The target is bacterial ribosome-recycling factor.

Target sequence: MNNIISECESKMKKGVESFKKELSKIRGGSVSKAMFDDIRVEYYGAPVPLNQVCNINMNEDSSVIISPYDENSIDDIVKGIQKSDLGFNPSVDKSVIIINVPPLTQERRAELVKFLGKQTENYRVSLRNIRKESNEGIKKLHKSKEITEDESKNGQSQIQELTDKYIATINSESASKEEEITKI

Starting minibinder sequence: SRFIRRKMRELRRFYRREKRKGKLTKEVFDREFKRLIREILAVATEEDTELVQEFIKLFVRLRKRI

Backbone model:
């Protein structure tokens, strides 16, 4: 039974960390390096993460300067950026790529908040599914008489406490990101 | 990690061997890079980012000599 509870917490922690990583990819008024993590570039015939083939420098004025290690890859890097869902318009200046990111419109902010809400609920559902699987495992141990009814109830109470803890974290991170998106 | 450093040594070895044979072209070297980088990316984690960057910089440096 203790293995089920420990595994439950491990899975929930991984879910929360995955959620935090997804939040870092959402523009919240400024641009971060994490927004580029999912961009892939066809680099000499192989799909390679963008950050592996260039330096990405973020300026305070929301401009991004991308400096390829290899000037021959500029066109492939531009194509990789254009295929992303991030709406960036890269321009080439000699051997660097410049992205000027315009301020978020009210309409774009509303879209990001809606997307954030959807992602938040998806992760809440994921944690609830982990709770369900863990409770099923505990009930199975009780049905096979490996644990008592009191032990089964105690284990399910501990699973619920873990679930409440990590959902509260999901909610807190989501609220913080929403504030970031809606602030000027 | 040791795996990515081993792949760096493999790339250097391939470069030297094919150069000595007079068979080293940019196309041949690009093909070997493609094979090695796919192996690296299949196992690389976020902790390996600097090592993968080093591998790619090595490729670029050697490719310029061709």
């Amino acid at each position: 039974m203790n293995n089920i509870i420990s595994e439950c917490e491990s899975k929930m922690k991984k879910g929360v960390e995955s959620f935090k990583k997804e939040l870092s990819k959402i523009r919240g008024g400024s641009v971060s390096k994490a927004m580029f993590d999912d961009i892939r570039v066809e680099y000499y015939g192989a799909p390679v993460p963008l950050n592996q083939v260039c330096n990405i420098n973020m300026n305070e004025d929301s401009s991004v300067i991308i400096s390829p290690y290899d000037e021959n890859s500029i066109d492939d890097i531009v194509k990789g950026i254009q295929k992303s869902d991030l709406g960036f318009n890269p321009s080439v200046d000699k051997s660097v790529i410049i992205i000027n990111v315009p301020p978020l419109t009210q309409e774009r902010r509303a879209e990001l908040v809606k997307f954030l809400g959807k992602q938040t609920e998806n992760y809440r559902v994921s944690l609830r599914n982990i709770r369900k699987e863990s409770n099923e495992g505990i009930k199975k141990l009780h049905k096979s008489k490996e644990i008592t009814e009191d032990e089964s109830k105690n284990g399910q109470s501990q699973i619920q406490e873990l679930t409440d803890k990590y959902i509260a974290t999901i909610n807190s991170e989501s609220a913080s990101k929403e504030e970031e998106i809606t602030k000027i | 990690s040791r795996f990515i450093r081993r792949k760096m040594r493999e790339l250097r070895r391939f470069y030297r061997r094919e150069k000595r044979k007079g068979k080293l072209t940019k196309e041949v070297f690009d093909r070997e890079f493609k094979r090695l980088i796919r192996e690296i990316l299949a196992v690389a984690t976020e902790e390996d980012t600097e090592l993968v960057q080093e591998f790619i910089k090595l490729f670029v440096r050697l490719r310029k000599r061709i």

All structures and binding effects here are inferred by computation, not measured.

## Candidate 1: D30E

Computed for D30E: tighter binding to the target. This position on binder helix 2 rests against the target's loop residue Y44, and glutamate keeps that contact with the same charge and one more methylene. The extra reach may suit the ring, but the contacts don't explain the gain, especially as the binder's L41, Q53 and R63 each give up an interaction. D30E becomes the incumbent.

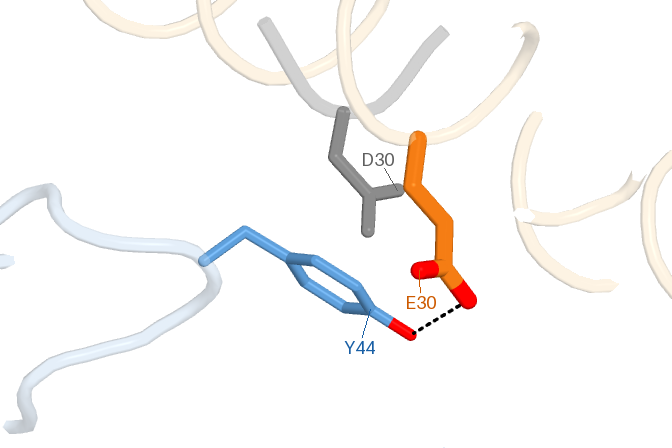
D30E beside target Y44, with the old side chain in gray, the new one in orange and target residues in blue. The close-ups each come from a single predicted structure, whose polar contacts are dashed; the text follows the consensus of the predictions, so the two can differ.

## Candidate 2: E30S and I56V

With E30S and I56V on the binder, predicted affinity roughly matches the incumbent's. Serine still touches target Y44. On helix 3, the smaller valine holds on to target Y43 but no longer reaches Q52. Small gains elsewhere, such as binder F59 meeting target Y43, may compensate. The pair is tolerated, though opposing effects could be hiding in it, and neither mutation is kept.

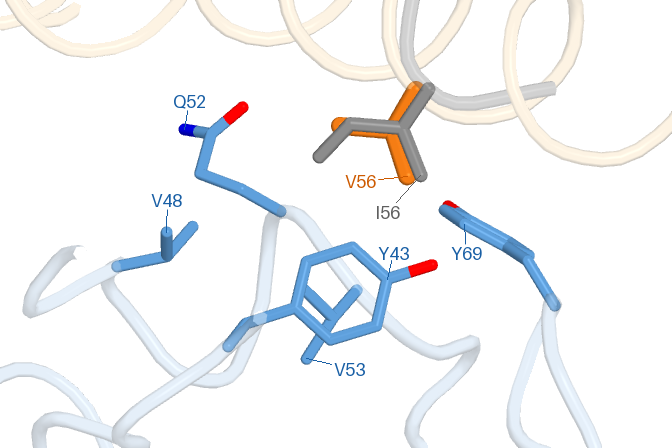
I56V with target Y43, V48, Q52, V53 and Y69.

## Candidate 3: R38L

The predicted outcome of R38L is a gain in binding. The arginine on helix 2 hydrogen-bonds to the backbone of target G45, whereas leucine lies against neighboring A46. Evidently that bond is expendable. One reading is that a shorter, uncharged side chain sits more comfortably by this small-residue stretch of the target than a long, charged one. R38L joins D30E in the incumbent.

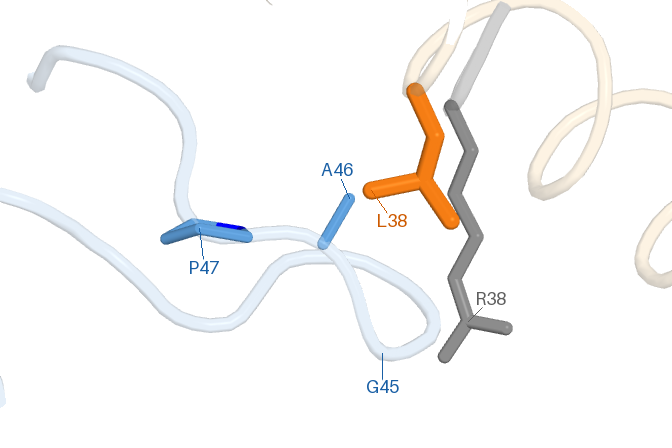
R38L next to target G45, A46 and P47.

## Candidate 4: T49Y and Q53V

If T49Y and Q53V are introduced, binding is expected to weaken. Both sit on helix 3. Threonine only grazes target N51 and Q52, while tyrosine presses against both and hydrogen-bonds to the N51 backbone. Valine at 53 retains glutamine's packing with target Q52 and Y69 but cannot make its bond to that same backbone.

The bond has effectively moved between binder residues, and the new arrangement may be a poorer fit. Valine also favors helices less than glutamine does. Neither mutation can be blamed individually, and both are dropped.

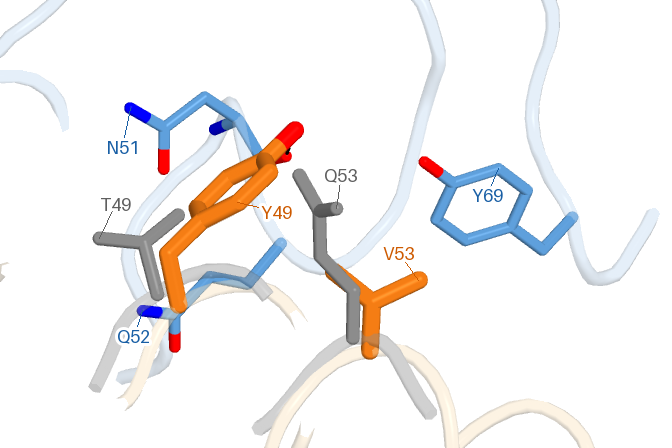
T49Y and Q53V facing target N51, Q52 and Y69.

## Candidate 5: K57A

Here's the takeaway for K57A: modelled binding deteriorates sharply. Lysine on helix 3 lies against the target's loop residue Y69, and alanine makes no lasting contact at all. Binder R63 also goes from hydrogen-bonding with target Y44 to merely touching it. Lysine's methylenes can cover an aromatic ring in a way a lone methyl cannot, which probably accounts for much of the loss. K57 stays.

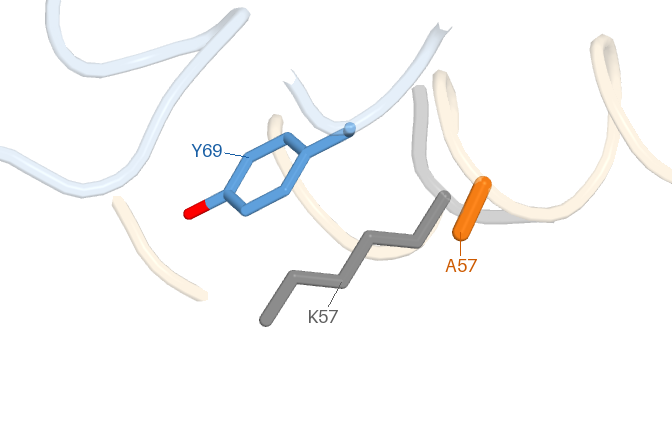
K57A beside target Y69.

## Candidate 6: E39L and L41Q

Introduced together, E39L and L41Q are a predicted improvement for binding. Both are on helix 2, where position 39 has no persistent target contact as either residue. Glutamine at 41 preserves leucine's contact with target V48 and adds a hydrogen bond to Q52.

The surroundings shift too. Binder E30 gains a hydrogen bond to target Y44, binder K34 moves from G45 to Y44, and binder I37 meets A46, while binder I56 lets go of Q52. Helix 2 may be seating better, but the credit can't be divided, since E39L could act indirectly through charge or helix stability. The incumbent takes both.

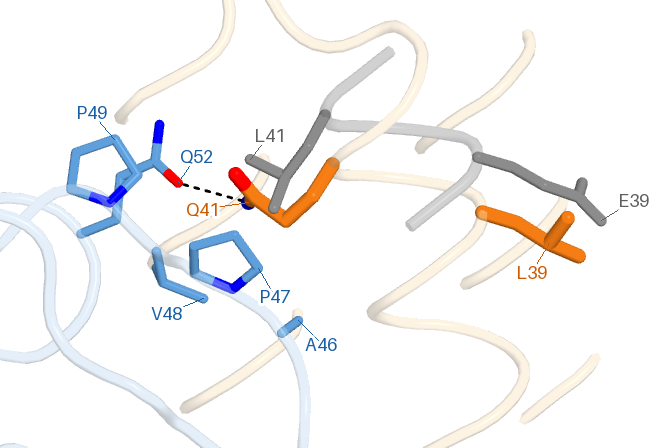
E39L and L41Q, shown with target A46, P47, V48, P49 and Q52.

## Candidate 7: K57Q

Computed for K57Q: essentially unaltered binding. Glutamine rests on target Y69 as lysine does. Set beside the alanine result, this suggests that the position needs enough side chain to reach the ring and can do without the positive charge. The incumbent keeps its lysine.

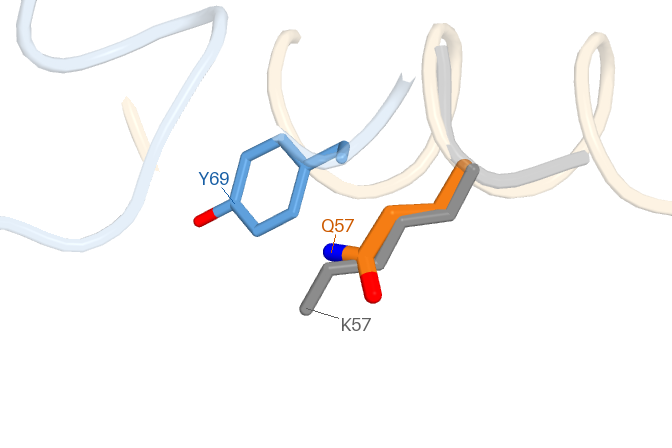
K57Q beside target Y69.

## Candidate 8: I56V and K57P

With I56V and K57P, predicted affinity falls far below the incumbent's. Valine keeps target Y43 and Y69 but loses V53, and proline still touches Y69. The disruption spreads: binder Q41 loses its packing on target V48, and binder T49 and Q53 lose theirs on Q52.

Proline is the likelier culprit, because it lacks the backbone NH a helix needs and I56V was tolerated in an earlier pairing. That remains an inference, and both mutations are discarded.

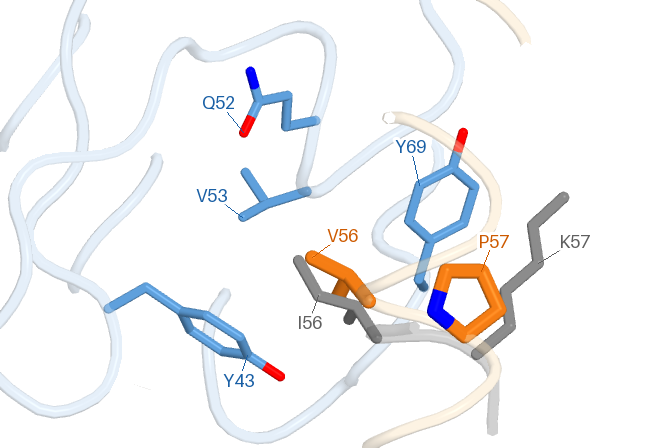
I56V and K57P with target Y43, Q52, V53 and Y69.

## Candidate 9: Q41V

The expected outcome of Q41V is no real change in binding. Valine gives up glutamine's contact with target V48 and its hydrogen bond to Q52, settling against A46 and P47 instead. Binder T49 now bonds to Q52. That substitute bond and the new nonpolar contacts may balance the losses. Q41 remains.

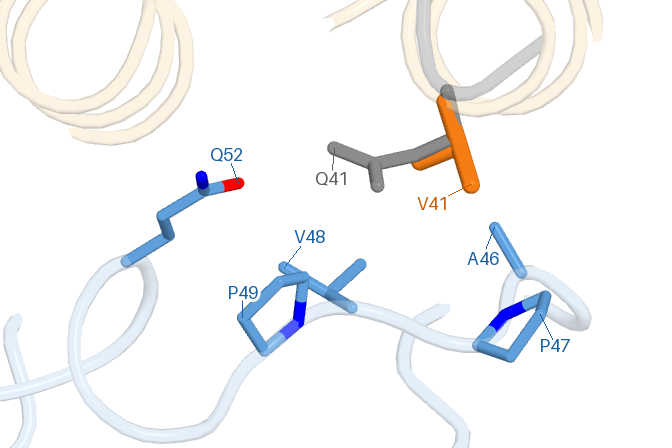
Q41V near target A46, P47, V48, P49 and Q52.

## Candidate 10: Q41I

If Q41I goes in, binding is predicted to stay about the same. Isoleucine spans target A46, P47 and V48, and binder T49 again supplies the bond to target Q52. Broader hydrophobic coverage brings no advantage, so the incumbent stands. With two nonpolar residues matching glutamine, its own hydrogen bond looks like a weak explanation for the gain in candidate 6.

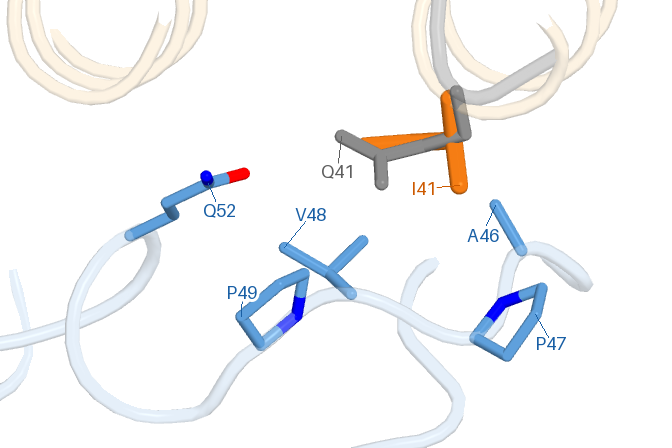
Q41I near target A46, P47, V48, P49 and Q52.

## Candidate 11: F59V

The takeaway for F59V: computed binding drops steeply. Phenylalanine on helix 3 leans on target Y44, and valine falls short of any stable contact. Helix 2 suffers as well, with binder E30 losing its hydrogen bond to Y44 and binder I37 leaving target A46. A side chain that reaches Y44 probably helps hold that loop against both helices. F59 is retained.

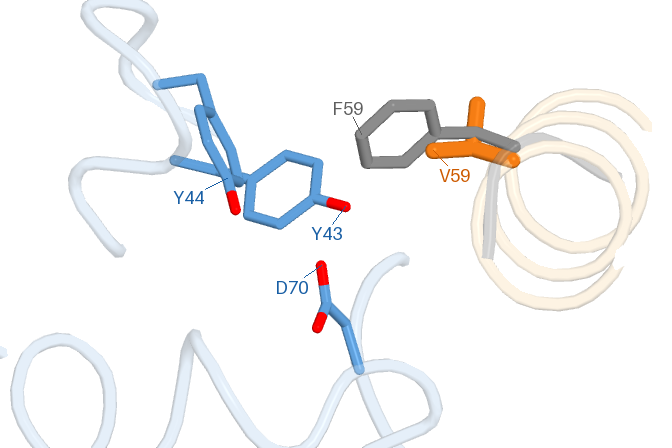
F59V with target Y43, Y44 and D70.

## Candidate 12: F33M

In this binder, F33M is predicted to be neutral. Methionine on helix 2 contacts target Y43 and Y44, just as phenylalanine does. Binder I37 picks up Y44, while binder I56 loses target Y69. A flexible hydrophobic chain apparently serves these tyrosines as well as a ring does, and the incumbent is unchanged.

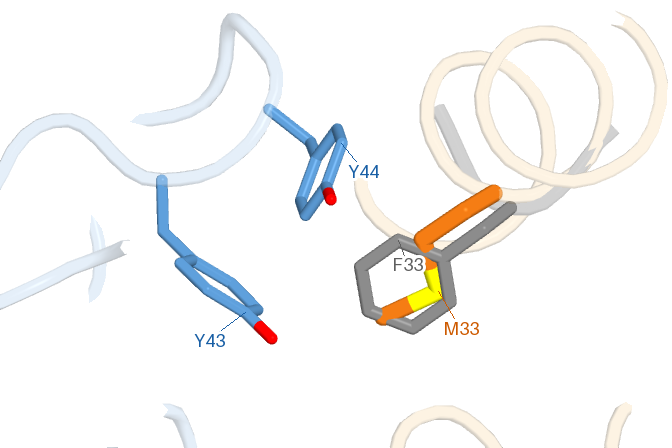
F33M against target Y43 and Y44.

## Candidate 13: K34A

Computed for K34A: binding much as before. Alanine still touches target Y44, so the contact presumably comes from the part of the residue nearest helix 2. The same truncation at 57 removes a contact altogether, which shows why each lysine has to be judged in its own setting. K34A is not carried forward.

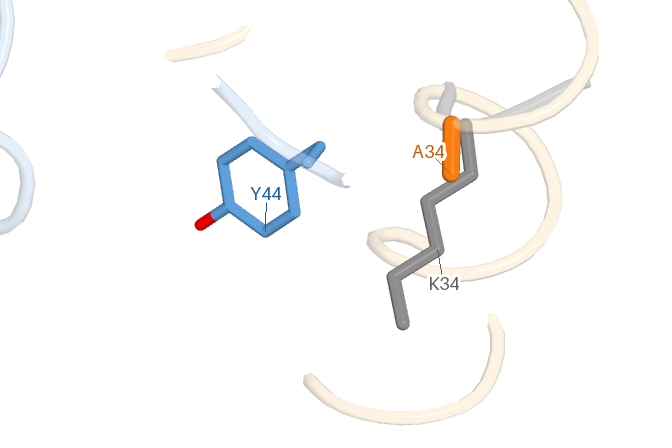
K34A beside target Y44.

## Candidate 14: F59L

With F59L, modelled affinity is level with the incumbent's. Leucine maintains the contact with target Y44, although binder I56 slips off target Y69. It extends one carbon farther than valine and suits a helix better, so reach and fit seem to matter more here than aromaticity. The incumbent keeps F59.

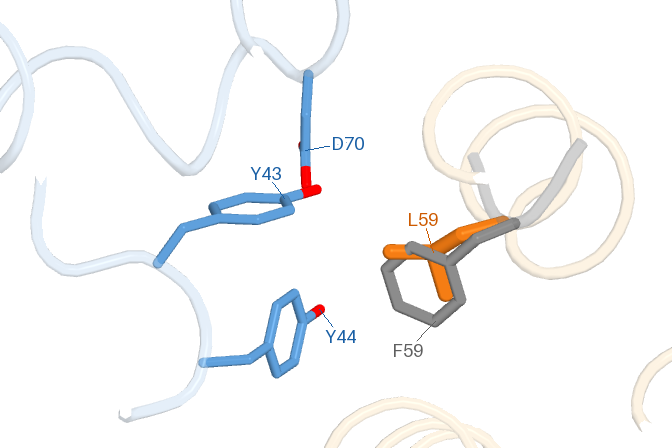
F59L with target Y43, Y44 and D70.

## Candidate 15: L38Q

The predicted outcome of L38Q is no appreciable change in binding. Glutamine trades leucine's contact with target A46 for packing on G45 and a hydrogen bond to its backbone, and binder I37 also leaves A46. Arginine makes that bond too, yet fares worse than leucine in an earlier background. The benefit of R38L may therefore come more from removing arginine's charge or length than from adding a hydrophobic contact. L38 stays.

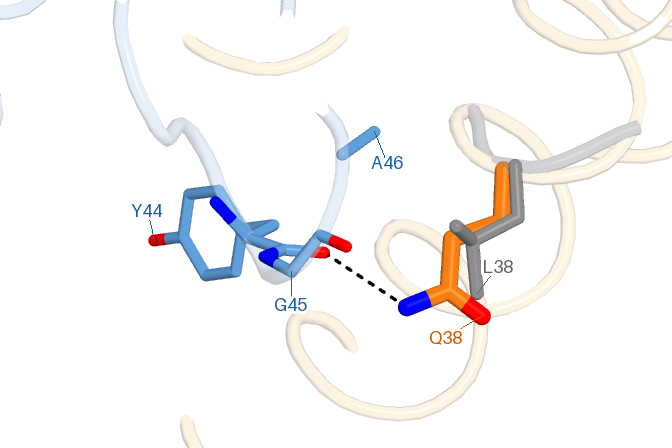
L38Q next to target Y44, G45 and A46.

## What the target wants

The best design overall is candidate 6, carrying D30E, R38L, E39L and L41Q. It is predicted to bind far better than the start, with a confidently modelled interface.

Final sequence: SRFIRRKMRELRRFYRREKRKGKLTKEVFEREFKRLILLIQAVATEEDTELVQEFIKLFVRLRKRI

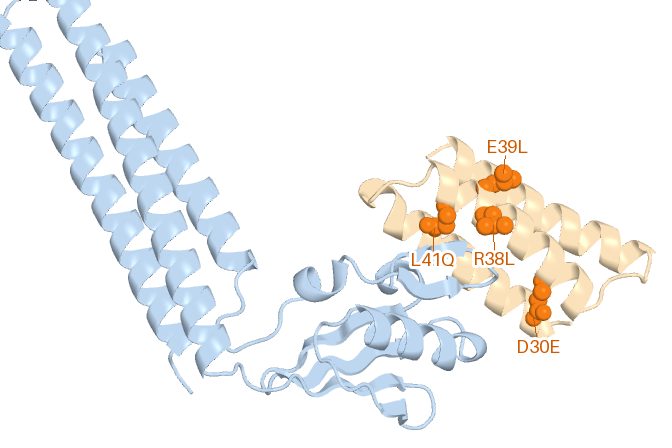
The final complex, with the target in pale blue, the binder in pale orange and side chains that differ from the start as orange spheres.

The predictions favor a binder that covers the target's tyrosines. Around Y43 and Y44, that means a sizeable hydrophobic residue at binder 59 (F or L) and at 33 (F or M). Glutamate beats aspartate at 30, and alanine suffices at 34. Target Y69 calls for a side chain with reach at binder 57, such as K or Q, with binder I56 bridging Y43, V53 and Y69.

The target's G45 to V48 stretch is more permissive, accepting L or Q at binder 38 and Q, V or I at 41. Binder L39 is best kept, though its separate effect is unknown. Binder Q53 hydrogen-bonds to the target's N51 backbone and Y69, and binder R63, never mutated, bonds to Y44 and forms a salt bridge with D70.

The predictions argue against arginine at 38, the T49Y and Q53V pair, and probably proline within helix 3. Above all, they disfavor shortening binder 57 or 59 until it no longer reaches its tyrosine.